# Nanobody swaps against an Hpt domain-containing protein

The target is an Hpt domain-containing protein from a Chloroflexota bacterium.

Target sequence: MPLDHSALEKYREFMGEDADAFIADLVQTFLTSAPKALEEMKTLLASEKRAEFVRAAHTLKSNSATVGANELRQLCEMMERQGNTVDAAALGTLLAQAVQEYQQAQNDLKALLGK

Starting nanobody, numbered sequentially along the chain: QVQLQESGGGLVQAGGSLRLSCAASERTDSFNSIGWFRQGPGKEREFAAAIRLSDGKTYYADSVKGRFTISRDNDKNTVYLQMNSLKPDDTAVYYCAARAAKYPVFSPLSEDFDYWGQGTQVTVSS

In silico complex, binder last:
């Protein structure tokens, strides 16, 4: 459930003194974009636009990995793999879980920034 | 089919300079970012420098900060890495890499870059 700090440690190694500002930029970009992506996925599922849903899941998976939100990343991977094959109710359950995991990631990322 | 082609590598004495170029087969503003990674002998590939193409913000690894400068040309198909005050530890294969525009979050991690050049050797002699 906590953030995966391995990526953040690599950023600190690479960026030196700029690491905190760099991480803040990444986190703020993620916190702005991820809720919009989740809302878009809800619309795509309701419209049965499964290929677009899978592409959105893939993108959110990658962005979640970048900030260390590993539980959200794993749910996005499941939605990517299953998005063209499972029924709408099952995919809706995965998406609801992803919304929940986003809220936890948001809290963890805000705590990381000292907010 | 995106292709990236590096040029400008070679042999240089310590303290010297080289300028690497990365020519992209598509306009560079089609990408989130373009950057340079390097892999020295017996080392893992590591981030060196990148430019975020939406606003031109540049990022540098601590090991090259102040010595390397990344820039892009006006037609936005070519990215340059100016390398000054070169040290033997800068000896590496230098790879150009680009991250697709669909990823709005910048990342310095090599696994987050979608397109890769073949690499150009830079050798810095003492």
């Amino acid at each position: 459930m906590p953030l995966d700090h391995s990526a953040l440690e690599k950023y600190r190694e690479f960026m030196g003194e700029d690491a905190d500002a760099f991480i803040a930029d990444l986190v703020q970009t993620f916190l702005t974009s991820a809720p919009k992506a989740l809302e878009e996925m809800k619309t795509l599922l309701a419209s049965e636009k499964r290929a677009e849903f899978v592409r959105a899941a893939h993108t959110l998976k990658s962005n979640s990995a970048t900030v260390g939100a590993n539980e959200l990343r794993q749910l996005c991977e499941m939605m990517e793999r299953q998005g063209n094959t499972v029924d709408a109710a099952a995919l809706g359950t995965l998406l609801a879980q992803a919304v929940q995991e986003y809220q936890q990631a948001q809290n963890d990322l805000k705590a990381l920034l000292g907010k | 089919q995106v292709q990236l082609q590096e040029s400008g590598g070679g042999l240089v004495q310590a303290g010297g300079s080289l300028r690497l170029s990365c020519a992209a087969s598509e306009r560079t503003d089609s990408f989130n970012s373009i950057g340079w990674f390097r892999q020295g002998p017996g080392k893992e590939r590591e981030f060196a420098a990148a430019i975020r193409l939406s606003d031109g913000k540049t990022y540098y690894a601590d090991s090259v900060k102040g010595r390397f400068t990344i820039s892009r040309d006006n037609d936005k198909n070519t990215v340059y890495l100016q390398m000054n005050s070169l040290k033997p530890d800068d000896t590496a294969v230098y790879y150009c890499a680009a991250r697709a525009a669909k990823y709005p979050v910048f990342s310095p991690l090599s696994e987050d870059f979608d397109y890769w050049g073949q690499g150009t050797q830079v050798t810095v002699s003492s």

Every structure and every effect on binding described here is predicted by computation, not measured.

## 1. R52L+F106Y

In the starting binder, R52 in CDR2 forms a salt bridge with target D25, and F106 in CDR3 rests against target F22 and L26. Swapping both gives a predicted loss, so the start remains the baseline. The mutant cannot be placed reliably on the target, which leaves its contacts unknown. Leucine cannot keep the salt bridge, and tyrosine may bring a hydroxyl into a nonpolar patch; either could be responsible.

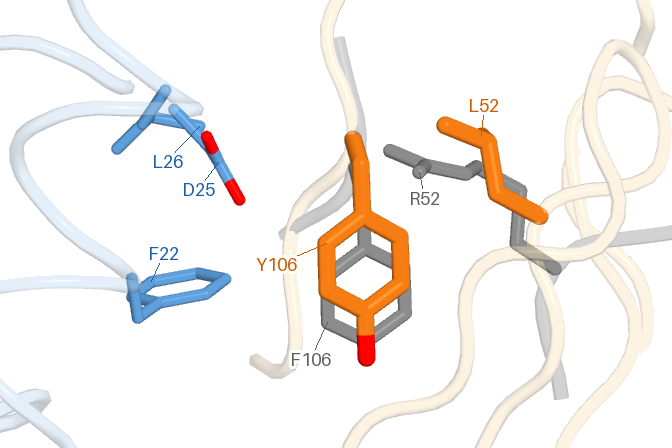
R52L+F106Y near target F22, D25 and L26, with old side chains gray, new ones orange and target residues blue. In every panel, a dashed line is a polar contact in that particular model; the text counts only contacts that most of the models share.

## 2. P104A+P108L

Both prolines sit in CDR3: P104 grazes target T29 and N63, while P108 lies against target Y11, F14 and F22. Predicted binding is far stronger, and both swaps enter the baseline.

A104 only brushes target N63. L108 keeps the aromatic neighbours, reaches target M15 and makes a backbone hydrogen bond to Y11. Nearby, binder S107 gains a hydrogen bond to target Y11 and binder E111 a salt bridge with target K10, although binder Y103 loses its packing against target H58. Leucine probably fills the hydrophobic patch better, and removing prolines frees backbone NH groups and may let the loop settle. This mutant alone cannot divide the credit.

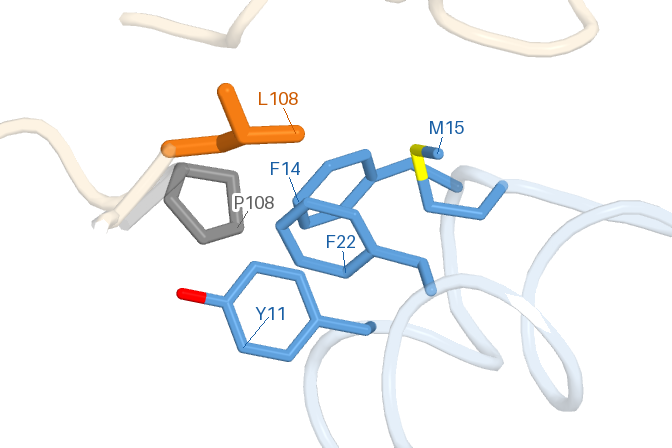
P108L beside target Y11, F14, M15 and F22.

## 3. Y103R+V105I

In CDR3, Y103 lightly contacts target T59 and N63. V105 nestles among target L26, T29, F30, N63 and T66, with a backbone hydrogen bond to N63. Predicted affinity is about unchanged, and neither swap is kept. R103 just reaches T59, while I105 retains the hydrogen bond but loses L26 and F30. The larger aliphatic side chain appears to be tolerated without adding useful packing.

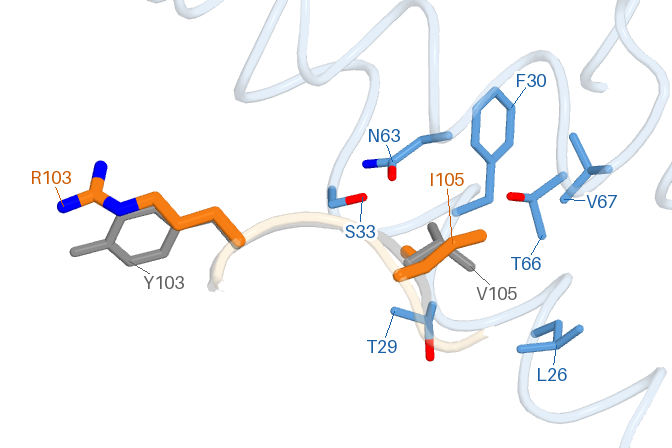
Y103R+V105I with target L26, T29, F30, N63 and T66.

## 4. A104L+V105A

Binder A104 has only a marginal contact with target N63, whereas its CDR3 neighbour V105 occupies the site lined by target L26, T29 and F30. The mutant is roughly level by the score, so the baseline stands. L104 now leans on target T59 and S62. A105 keeps the backbone hydrogen bond, but its packing shrinks to target N63 and T66. New contact at one position may offset lost contact at the other.

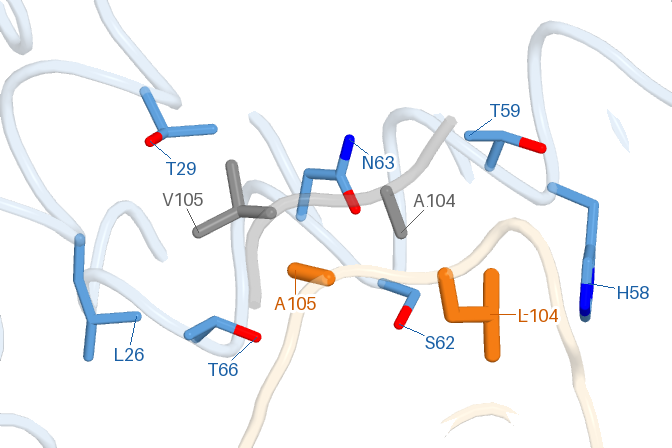
A104L+V105A among target L26, T29, T59, S62, N63 and T66.

## 5. L108F+L109F

CDR3 residue L108 covers target Y11, F14, M15 and F22, and L109 meets target K10, Y11 and F14. With phenylalanine at both positions, predicted affinity falls, and the leucines stay.

F108 picks up K10 but loses M15 and the backbone hydrogen bond to Y11, while F109 trades F14 for target A7. The links from binder S107 to target Y11 and binder E111 to target K10 also disappear, though some contacts form elsewhere. The rings may together be too bulky for the loop to sit closely against this helix.

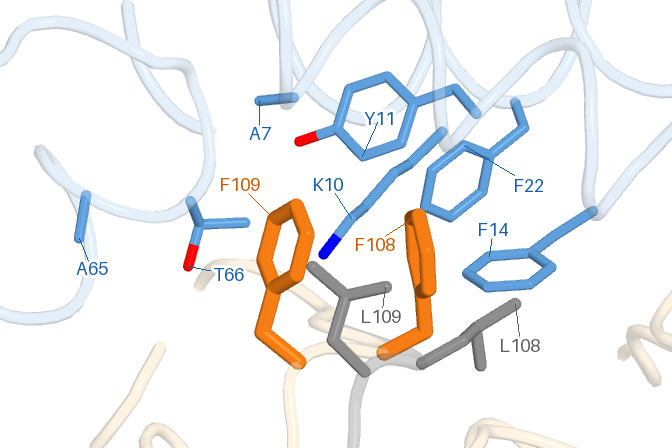
L108F+L109F next to target A7, K10, Y11, F14 and F22.

## 6. Y59H

Binder Y59, in CDR2, sits against target F22. The swap to histidine is expected to enhance affinity, and it joins P104A+P108L in the baseline. H59 touches the same F22. The smaller ring may fit more comfortably, but the contacts do not explain the gain.

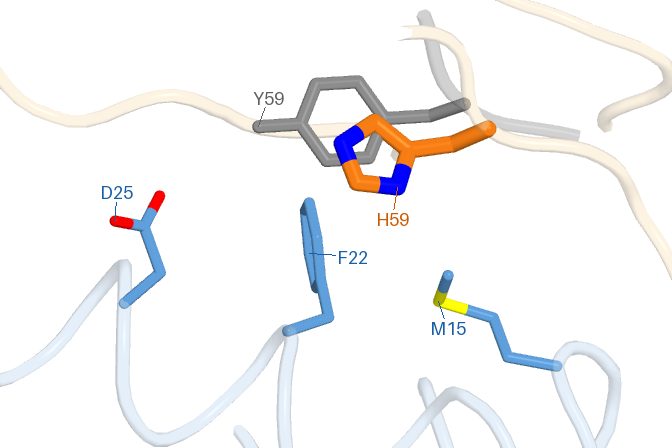
Y59H alongside target M15, F22 and D25.

## 7. K102E

K102 in CDR3 skims target H58 and T59. Reversing its charge makes predicted binding weaker, so lysine is retained. E102 does form a salt bridge with target R55. An ion pair at the edge of an interface may repay little of the cost of displacing water, though the reason for a net loss is unclear.

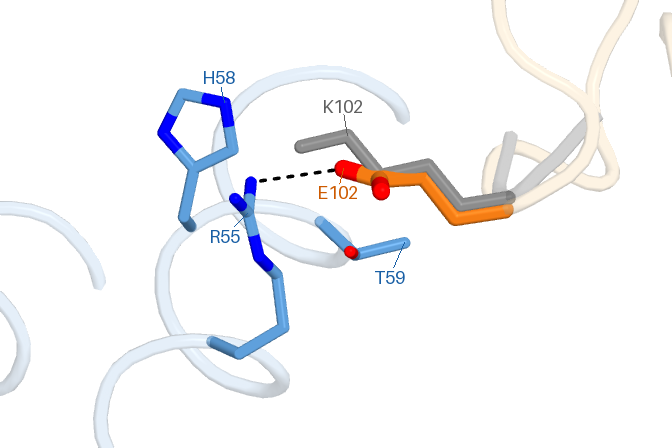
K102E with target R55, H58 and T59.

## 8. D112S

D112, late in CDR3, makes only glancing contact with target T66. Serine here brings a large predicted loss and is dropped. S112 lightly touches target S62 and T66, and binder R99 gains hydrogen bonds to target S62 and N63. However, binder S107 and L108 both lose their hydrogen bonds to target Y11, and L108 leaves target F14. This suggests that aspartate helps hold the loop in shape.

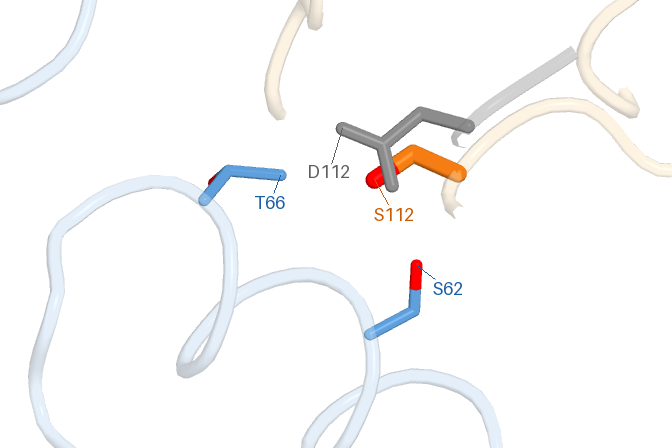
D112S near target S62 and T66.

## 9. D112P

The same binder aspartate, at the fringe of target T66, now becomes proline. This mutant is far inferior by the score, and D112 stays. P112 brushes target S62 and T66. New contacts include a salt bridge from binder K102 to target E40, but binder Y103 loses its hydrogen bond to target H58 and its packing against S62. Both replacements of D112 break the bond between binder S107 and target Y11, which is consistent with a structural role for the aspartate.

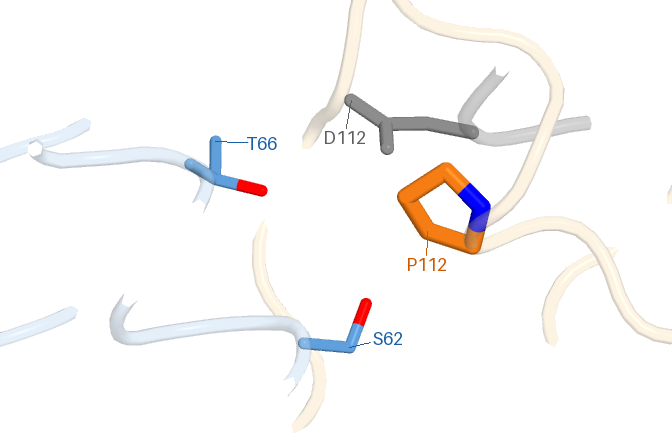
D112P beside target S62 and T66.

## 10. A104P

In the current baseline, binder A104 lies just within reach of target T29, S33 and N63. Restoring the starting proline makes predicted affinity fall sharply, so alanine is kept. P104 sits more snugly against S33 and N63, yet binder V105 loses its backbone hydrogen bond to N63. Proline probably restricts the backbone enough to misalign its neighbour. Tested alone, this reversal shows that P104A matters to the prediction.

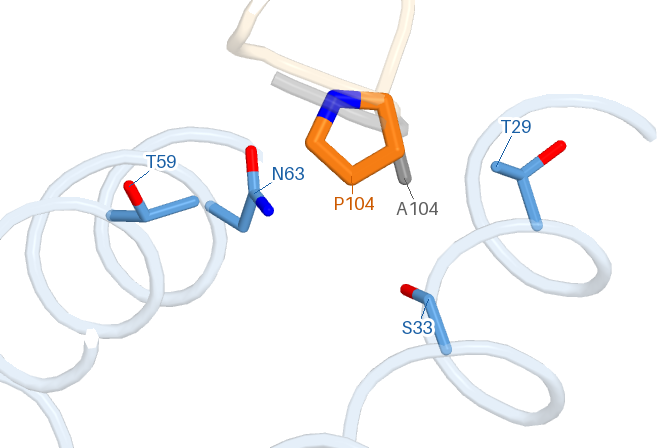
A104P with target T29, S33, T59 and N63.

## 11. L108P

Binder L108, which contacts target Y11, F14, M15 and F22 and hydrogen-bonds to Y11 through its backbone, returns to the starting proline. Predicted binding is much weaker, and the baseline keeps leucine.

P108 still meets the aromatic residues but loses M15 and the hydrogen bond. The bonds from binder S107 to target Y11 and binder V105 to target N63 vanish too. Proline has a shorter reach and no backbone NH, and its effect seems to spread along the loop. Each swap from mutant 2 therefore contributes in this baseline.

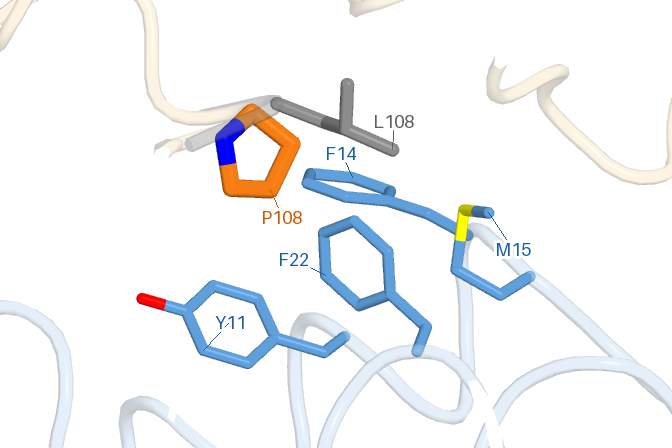
L108P against target Y11, F14, M15 and F22.

## 12. L109I

L109 in CDR3 lies along target K10, Y11 and F14. Its isomer isoleucine gives a predicted gain and is carried into the baseline. I109 has the same neighbours, and the salt bridge from binder E111 to target K10 is lost, so that pair appears dispensable. Branching closer to the backbone may suit the local shape, although the contacts offer no clear explanation.

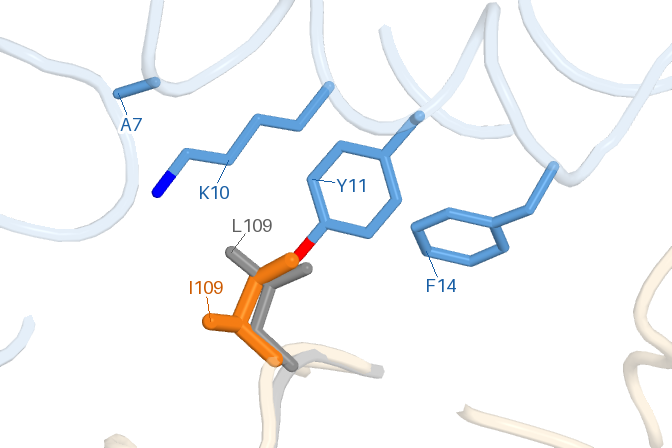
L109I next to target A7, K10, Y11 and F14.

## 13. F113M

F113, near the end of CDR3, has no persistent contact with the target. Methionine here is expected to reduce affinity greatly and is not adopted. M113 also stays clear of the target. Binder Y103 gains packing against target H58, but binder V105 loses its backbone hydrogen bond to target N63. The phenyl ring plausibly supports CDR3 from within the nanobody.

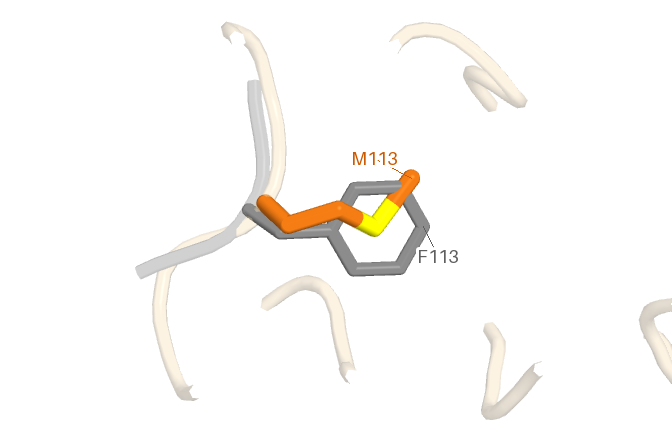
F113M, with no target residue close enough to be drawn.

## 14. A101P

CDR3 residue A101 does not consistently touch the target. The proline mutant is inferior by the score, leaving the baseline as it is. P101 finds no lasting target contact either, and binder Y103 loses its hydrogen bond to target H58. A stiffer backbone may shift that nearby tyrosine.

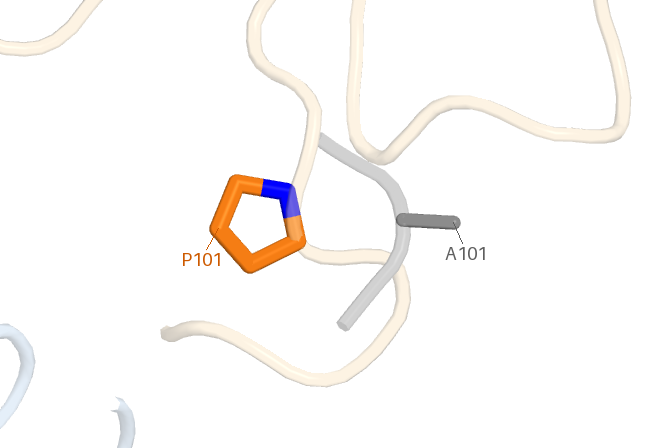
A101P, with no target residue near enough to show.

## 15. A104L+V105T

Binder A104 grazes target T29, S33 and N63, while V105 fits among target L26, T29, F30, N63 and T66. The paired swaps produce a large predicted loss, and neither is kept. L104 rests on S33. T105 hydrogen-bonds to N63 but no longer reaches L26 or T66.

Threonine resembles valine in shape, but its hydroxyl may be costly to bury in this partly hydrophobic site. Because A104L was tolerated alongside V105A, suspicion falls on threonine, though the baseline has since changed and neither swap is tested alone.

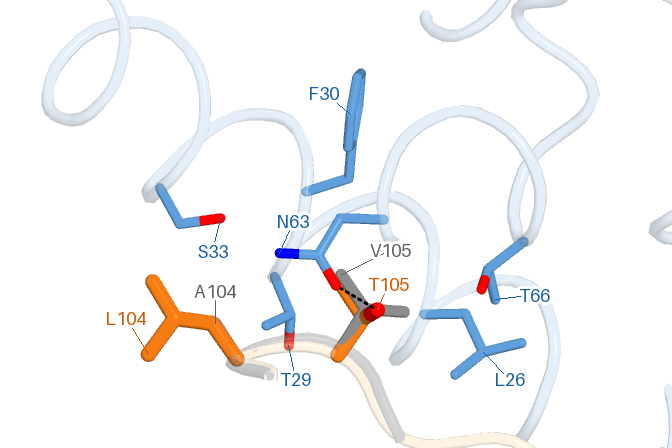
A104L+V105T among target L26, T29, F30, S33, N63 and T66.

## The resulting design and what the target favors

The best design carries Y59H+P104A+P108L+L109I. Its predicted binding is far stronger than that of the start, and its interface is modelled with confidence.

Final sequence: QVQLQESGGGLVQAGGSLRLSCAASERTDSFNSIGWFRQGPGKEREFAAAIRLSDGKTHYADSVKGRFTISRDNDKNTVYLQMNSLKPDDTAVYYCAARAAKYAVFSLISEDFDYWGQGTQVTVSS

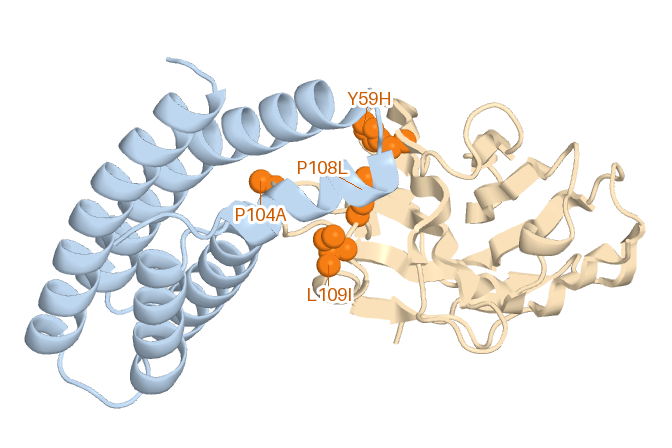
The whole final complex, with the target pale blue, the binder pale orange and side chains that differ from the start as orange spheres.

The predictions favor a CDR3 that lays medium-sized aliphatic side chains against the target's helices. Binder L108 covers target Y11, F14, M15 and F22, with I109 beside it on K10, Y11 and F14. Binder V105 fills the site around target L26, T29 and F30, where alanine and isoleucine are also tolerated in paired swaps. Hydrogen bonds accompany this packing, from binder S107 and the L108 backbone to target Y11, from the V105 backbone to target N63, and from Y103 to target H58.

Around this core, the modelled binder sets H59, which is preferred to tyrosine, and F106 against target F22, and pairs R52 with target D25. In its framework, F47 and D62 meet target F14 and K65 pairs with target D18, though no swap tests these positions.

The predictions argue against proline at binder positions 101, 104, 108 and 112, against glutamate at 102, and against the combinations R52L+F106Y, L108F+L109F and A104L+V105T. They also favor keeping binder D112 and F113, which have little or no contact with the target but appear to hold CDR3 in the shape that fits it.